# Reading a nanobody interface one mutation at a time

The target was a late embryogenesis abundant protein with an LEA-2 subgroup domain, possibly shown only in part: MAAIPVNIVVDRHANFDVTFFITNKDGTPLNMVGYTGEAHFKKSYSATASVQVPLVFVNRTSGEIGISMTGAETGVLDRRRYVYDILLESPQGYKTRVIEGIVEVNPGVSS

The starting binder was a nanobody: QLQLVESGGGLVQPGGSLRLSCEASGFSVGISAMGWYRQAPGKQRELVAFINTRGNIYYADSVKGRFTISRDNAKNTVYLQMNSLRPEDTAIYYCAKFSPIEGEYLRIYMPYWGKGTPVTVSS

Predicted starting complex, target first:
């Protein structure tokens, strides 16, 4: 299963929240009960260091998942661009990268 | 320029009905995935109803049988008919346009919200 490319924009030092609604091909919501998952930002795919960001299961039965960061967490983002992904693990242990993309960081003038 | 304008909210007694309207500009609701979210004080915003471009509809379990989403393509408007209202339905209701991103096995929707219209269900 190939990850779906989705780009997001983060304002540095501000709170950031993004929500995704995920469905199966037949239009039914993805049921994520029993799933775990991780979201990471990296400066590049080859970078060794990553920033693990808070992944939120907004509503597991209706397929709603997201990333939620405080201003302190967005404040550590010192590059204008990151790559990111969201990796889920089913209750059976099957791992799937559901979303990947580019993070564009607006640096702002206040902190 | 994309714009969503919600209306029809207000104060209503338990058991009552309201019809919310969402007038869209800058795009056609008839070829878009559309929906309604709500956010009660101190709670996360939740998806209430969703209609895709083919007319397939999803409702949250908490509103099934009481709420109906529909659209009028000639008026470029989406509706939420809310019947048998309860105090727990008190929230700000947001119209949403969904930008679908399709993969091989899954579909991802990223919502864009309007300003919202408040609904209060109270005696």
């Amino acid at each position: 299963m190939a990850a779906i490319p989705v780009n997001i924009v983060v304002d540095r030092h501000a709170n950031f929240d993004v929500t995704f609604f995920i469905t199966n091909k037949d239009g039914t919501p993805l049921n994520m009960v029993g799933y775990t998952g991780e979201a990471h930002f990296k400066k590049s795919y080859s970078a060794t260091a990553s920033v693990q960001v808070p992944l939120v299961f907004v509503n597991r039965t209706s397929g709603e998942i997201g990333i939620s960061m405080t201003g302190a967490e967005t404040g550590v983002l010192d590059r204008r661009r990151y790559v990111y992904d969201i990796l889920l693990e089913s209750p059976q242990g099957y791992k799937t990268r559901v979303i990947e993309g580019i993070v564009e960081v607006n640096p702002g003038v206040s902190s | 320029q994309l714009q969503l304008v919600e209306s029809g909210g207000g104060l209503v007694q338990p058991g009552g009905s309201l019809r919310l309207s969402c007038e869209a500009s800058g795009f056609s609701v008839g070829i878009s995935a559309m929906g309604w979210y709500r956010q009660a004080p101190g709670k996360q915003r939740e998806l209430v109803a969703f209609i895709n471009t083919r007319g397939n509809i999803y409702y949250a379990d908490s509103v099934k049988g009481r709420f109906t989403i529909s659209r009028d393509n000639a008026k470029n408007t989406v509706y939420l008919q809310m019947n048998s209202l309860r105090p727990e339905d008190t929230a700000i209701y947001y119209c949403a346009k969904f930008s679908p991103i399709e993969g091989e096995y899954l579909r991802i929707y990223m919502p864009y919200w309007g300003k919202g219209t408040p609904v209060t269900v109270s005696s």

The site comprised a target strand from Val18 to Asn24, the following loop from Lys25 to Leu30, several N-terminal residues and parts of nearby strands. Numbering is sequential along each chain and follows no antibody scheme. Structures and outcomes were computed, not measured, with each binding change reflecting how a structure prediction model rated the interface. Each mutant was made from and compared with the best design so far, called the working design.

## CDR3 and CDR1

Glutamine in place of Ile108, in the binder's CDR3 loop, ranked worse. Neither this mutant nor the starting design could be placed reliably on the target, so contacts could not explain the drop. Ile108 stayed.

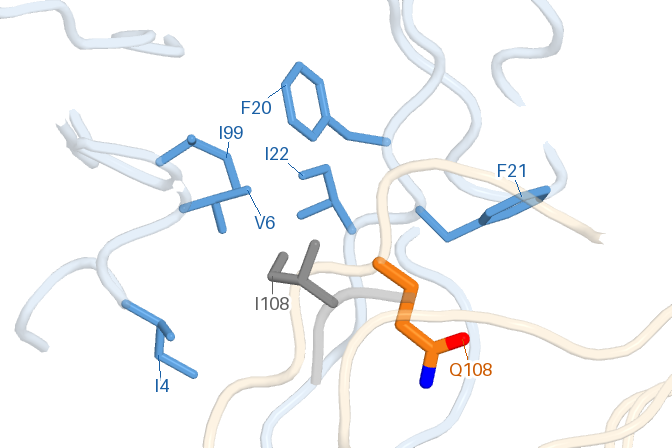
Glutamine (orange) in place of binder Ile108 (gray), with target residues in blue, including Ile4, Phe20, Ile22 and Ile99. Throughout, dashed lines are the polar contacts of just the one model drawn; only those that persist from model to model count as bonds in the text.

Serine in place of Gly30, in CDR1, left the prediction about level. The binder's position on the target remained uncertain, and glycine was kept.

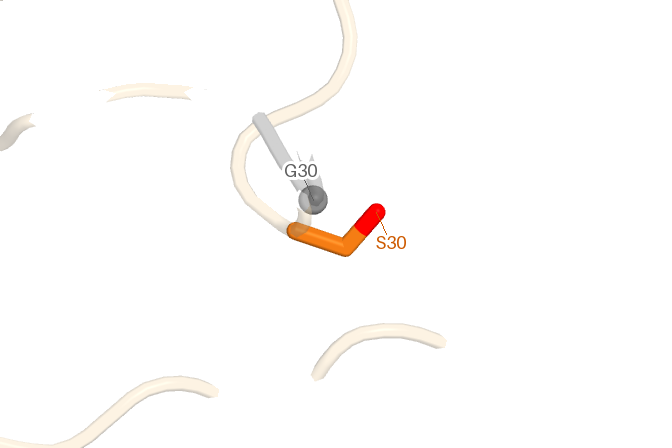
Serine in place of binder Gly30, with no target residue near enough to draw.

## CDR3 and the target strand

Aspartate in place of Arg107 came out far ahead in the prediction. Where the arginine version had no dependable placement, Asp107 formed a backbone-to-backbone hydrogen bond with target Thr23 and lay against target Lys25 in a salt bridge. Arginine has the same backbone groups, so the likelier cause was the charge reversal, which could have turned repulsion from the lysine into attraction. This mutant became the working design.

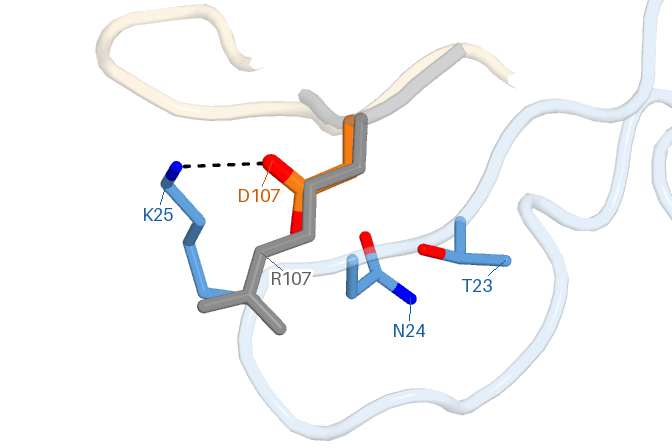
Aspartate in place of binder Arg107, with target Thr23, Asn24 and Lys25.

Aspartate in place of Tyr109 was computed to be strongly unfavorable. The tyrosine had paired its backbone with that of target Phe21 and rested against target Phe21 and Thr23. With aspartate, the model no longer settled on a binding arrangement. A short, charged side chain probably could not cover the surface that the ring had covered, and Tyr109 was retained.

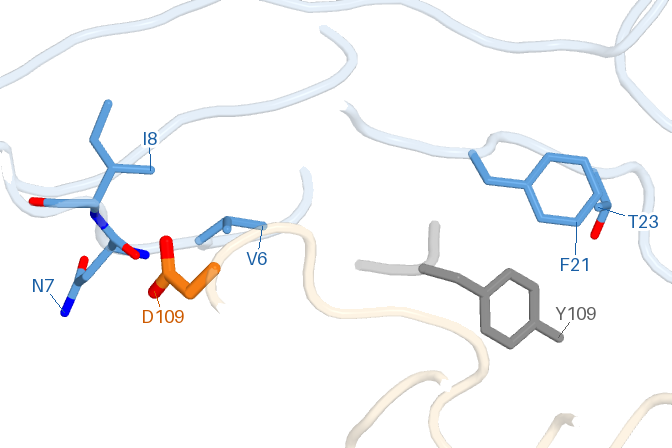
Aspartate in place of binder Tyr109, overlaid on the earlier design's pose, with target residues including Phe21 and Thr23.

Tyrosine in place of Ile108 ranked about the same and was not adopted. The isoleucine sat among target Ile4, Phe20, Ile22 and Ile99, and tyrosine exchanged the Phe20 contact for one with target Val98. This hydrophobic patch seemed to accept different shapes, and its greasy character might also explain the earlier result with polar glutamine.

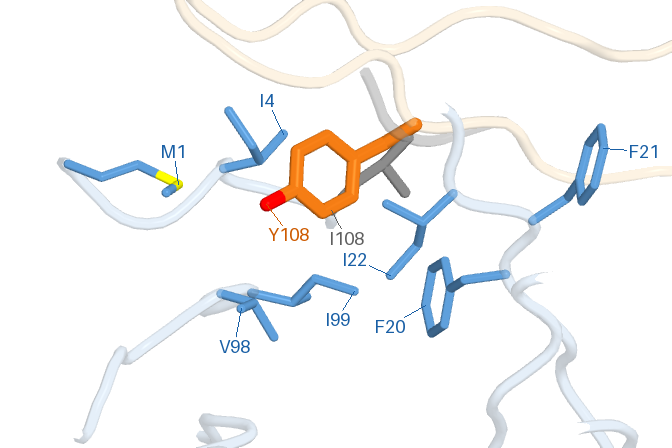
Tyrosine in place of binder Ile108, with target residues including Ile4, Phe20, Ile22, Val98 and Ile99.

With isoleucine in place of Phe98, near the start of CDR3, the nanobody was predicted to bind much more weakly. Binder Phe98 had leaned on target Phe21, whereas the mutant could not be positioned with confidence. Both side chains are hydrophobic, which suggested that the ring's reach or flat face mattered. Phenylalanine stayed.

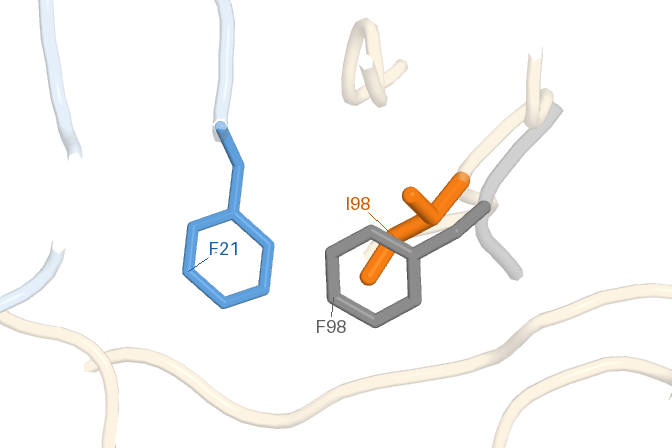
Isoleucine in place of binder Phe98, with target Phe21.

## CDR2 beside target Phe21

Tyrosine in place of Phe50 was inferior by the score and was set aside. It preserved the contact with target Phe21 and added a hydrogen bond to the backbone of target Gly27. Elsewhere, binder Tyr58 reached target Ser62, binder Asn56 lost target Asp26, and the charge of binder Arg54 moved away from target Lys25. Accommodating the hydroxyl may have shifted CDR2 at a cost greater than the new bond repaid.

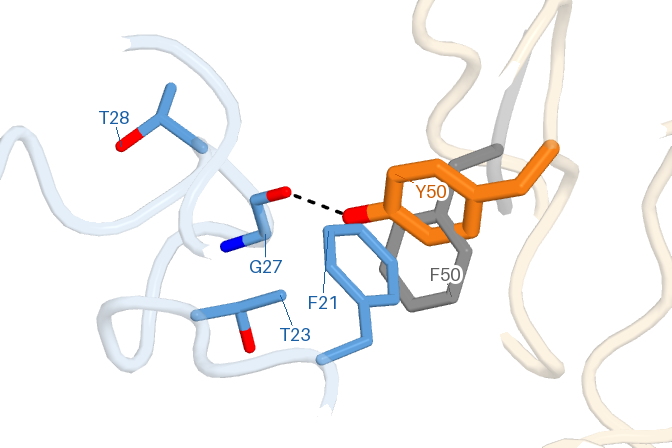
Tyrosine in place of binder Phe50, with target Phe21, Thr23, Gly27 and Thr28.

Methionine in place of Phe50 ranked far worse. It still touched target Phe21, but binder Asn56 again parted from target Asp26, and binder Arg54 lost both its charge proximity to target Lys25 and its hydrogen bond to that residue's backbone. A flexible chain perhaps supported the loop less well than either ring. Phe50 was kept.

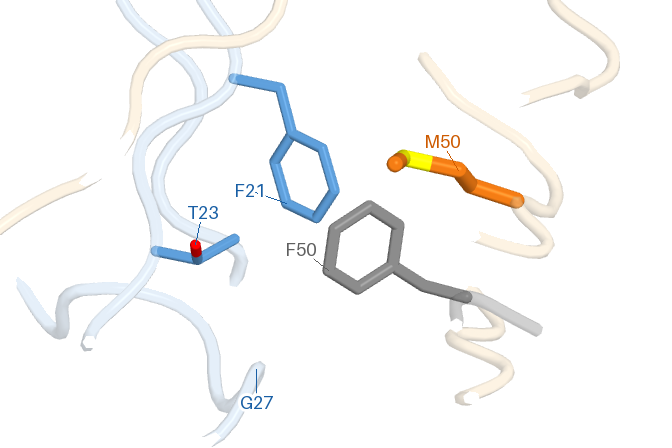
Methionine in place of binder Phe50, with target Phe21, Thr23 and Gly27.

## The strand and its neighboring loops

Isoleucine in place of Met110, in CDR3, was computed to be favorable and entered the working design. Both residues lay against target Phe20, so the contacts did not explain the gain. One possibility was that isoleucine, being branched close to the backbone, favored an extended shape alongside the target strand.

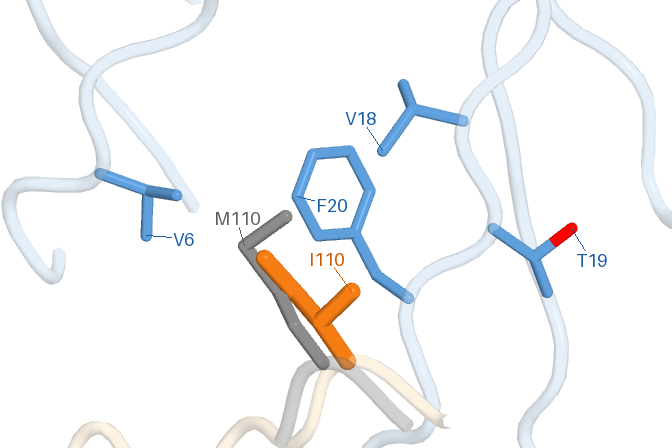
Isoleucine in place of binder Met110, with target Val6, Val18, Thr19 and Phe20.

Tryptophan in place of Arg54, in CDR2, came out behind in the prediction. Arginine had held a positive charge near target Lys25, but it had also hydrogen-bonded to that residue's backbone. Tryptophan made no consistent contact with the target. Losing the bond apparently outweighed any relief from repulsion, and Arg54 remained.

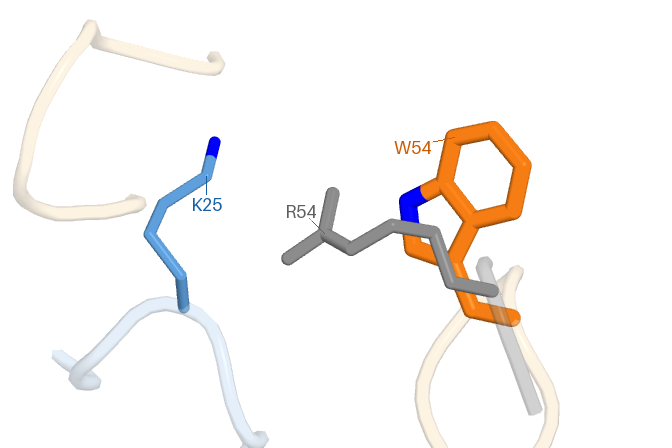
Tryptophan in place of binder Arg54, with target Lys25.

The mutant with tyrosine in place of Ile101, in CDR3, was predicted to bind more tightly and became the working design. Isoleucine had touched target Ile4 and Val6, while tyrosine kept only the latter. However, binder Ile110 now reached target Val18, so the ring may have helped by changing how the rest of CDR3 sat.

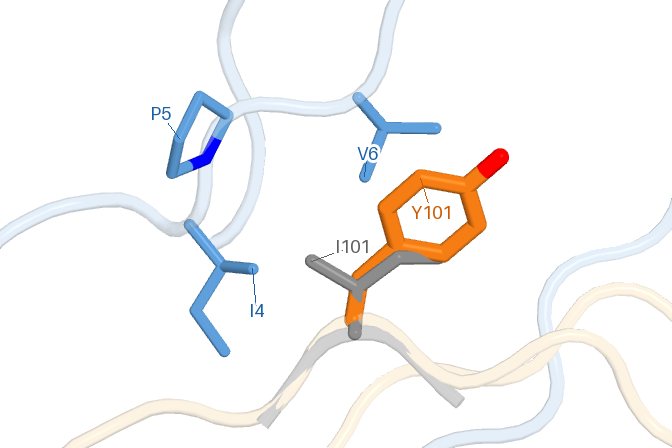
Tyrosine in place of binder Ile101, with target Ile4, Pro5 and Val6.

## CDR3 along the strand edge

Valine in place of Ile108 was computed to be roughly neutral and was not carried forward. Although one carbon smaller, it met the same target residues, Ile4, Phe20, Ile22 and Ile99. Together with the glutamine and tyrosine mutants, this suggested that nonpolar surface mattered more here than exact size.

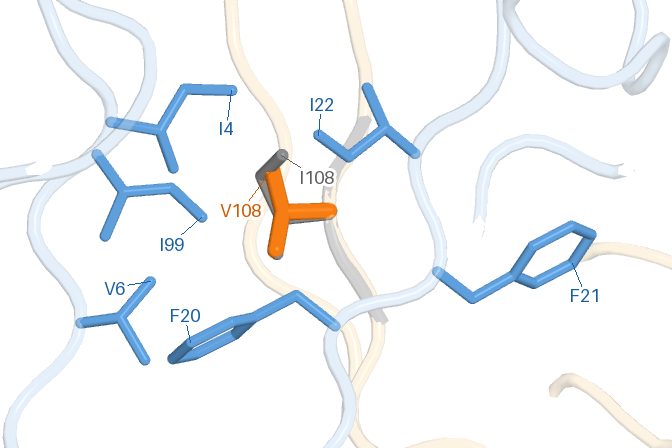
Valine in place of binder Ile108, with target residues including Ile4, Phe20, Ile22 and Ile99.

Lysine in place of Tyr109 was far inferior by the score. It kept the backbone bond and packing with target Phe21, and replaced the packing against target Thr23 with a hydrogen bond. Farther away, binder Gln44 lost its bond to the backbone of target Val58, binder Asn56 left target Asp26, and the charges of binder Arg54 and target Lys25 separated. Since both a negative and a positive replacement had fared poorly, the broad, uncharged ring was probably what suited this position. Tyr109 stayed.

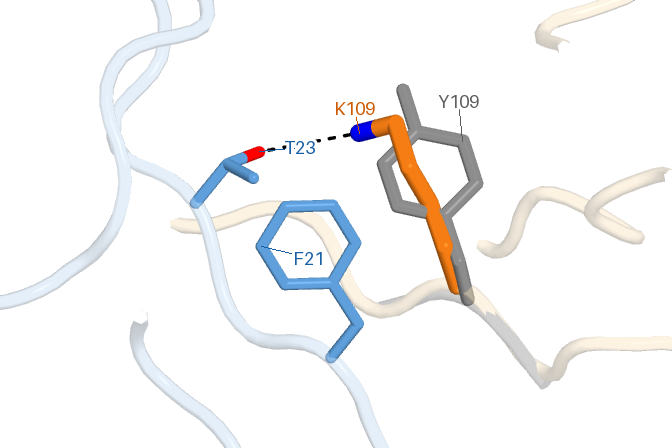
Lysine in place of binder Tyr109, with target Phe21 and Thr23.

## The middle of CDR3 and the target's N-terminus

Aspartate in place of Glu104 made little difference to the ranking, so glutamate remained. Both acids only grazed target Lys25, leaving little for a shorter side chain to disturb.

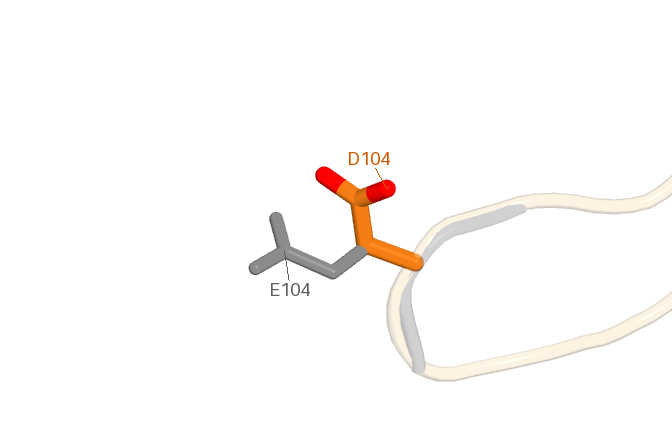
Aspartate in place of binder Glu104, with no target residue near enough to draw.

Leucine in place of Tyr101 fell far behind in the prediction and was dropped. Contact with target Val6 survived, but binder Ile110 lost target Val18. That contact had been absent with isoleucine at position 101 too, supporting the inference that tyrosine arranged the loop in a way these aliphatic residues did not.

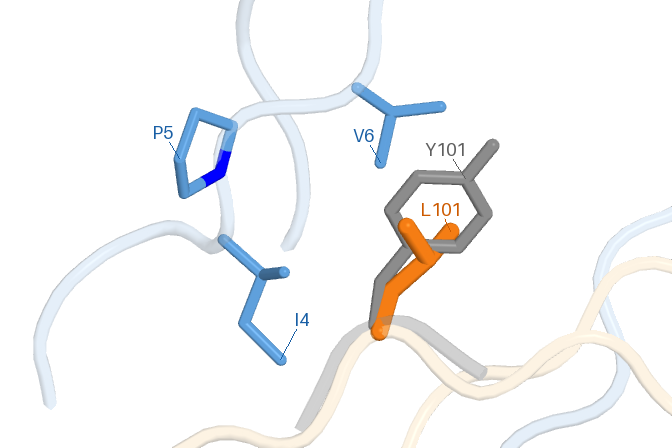
Leucine in place of binder Tyr101, with target Ile4, Pro5 and Val6.

Aspartate in place of Tyr105 came out about even, and tyrosine was kept. Either residue rested against target Met1. The same mutation had been very costly at binder position 109, so this contact at the end of the target chain seemed much less dependent on a ring.

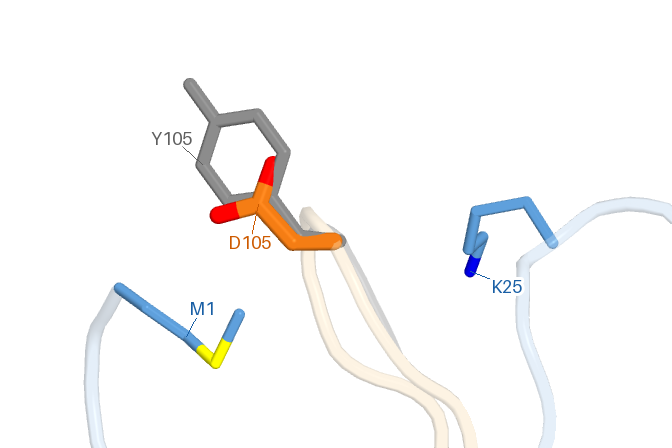
Aspartate in place of binder Tyr105, with target Met1 and Lys25.

## The whole interface

The best design carried aspartate in place of Arg107, isoleucine in place of Met110 and tyrosine in place of Ile101. It ranked far better than the start, and its interface was predicted with confidence.

Its sequence was: QLQLVESGGGLVQPGGSLRLSCEASGFSVGISAMGWYRQAPGKQRELVAFINTRGNIYYADSVKGRFTISRDNAKNTVYLQMNSLRPEDTAIYYCAKFSPYEGEYLDIYIPYWGKGTPVTVSS

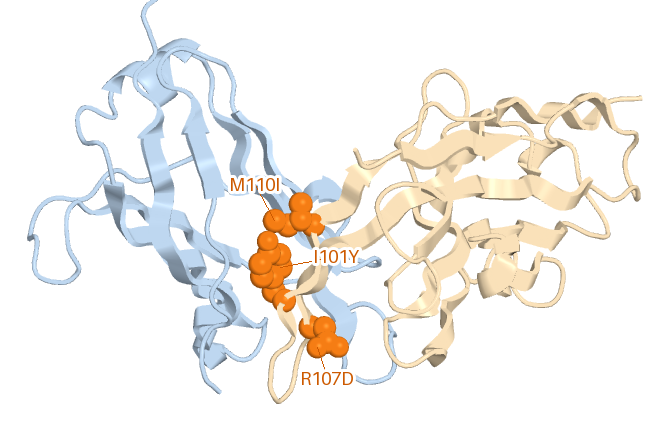
The final complex, with the target pale blue, the binder pale orange and the side chains that differ from the start as orange spheres.

The predictions favored a binder whose CDR3 paired with the target strand, through backbone bonds from positions 107 and 109 to target Thr23 and Phe21. Along that stretch they preferred aspartate at 107 facing target Lys25, a largely nonpolar side chain at 108, tyrosine at 109, and isoleucine over methionine at 110. They also favored binder Phe50 and Phe98 around target Phe21, binder Tyr101 beside target Val6, and binder Arg54 bonded to the backbone of target Lys25. Binder positions 30, 104 and 105 tolerated the one mutation tried at each.

By the same predictions, the binder choices to avoid were arginine at 107, glutamine at 108, either charge at 109, tryptophan at 54, an added hydroxyl at 50, and the nonaromatic replacements tried at 50, 98 and 101, hydrophobic though they were.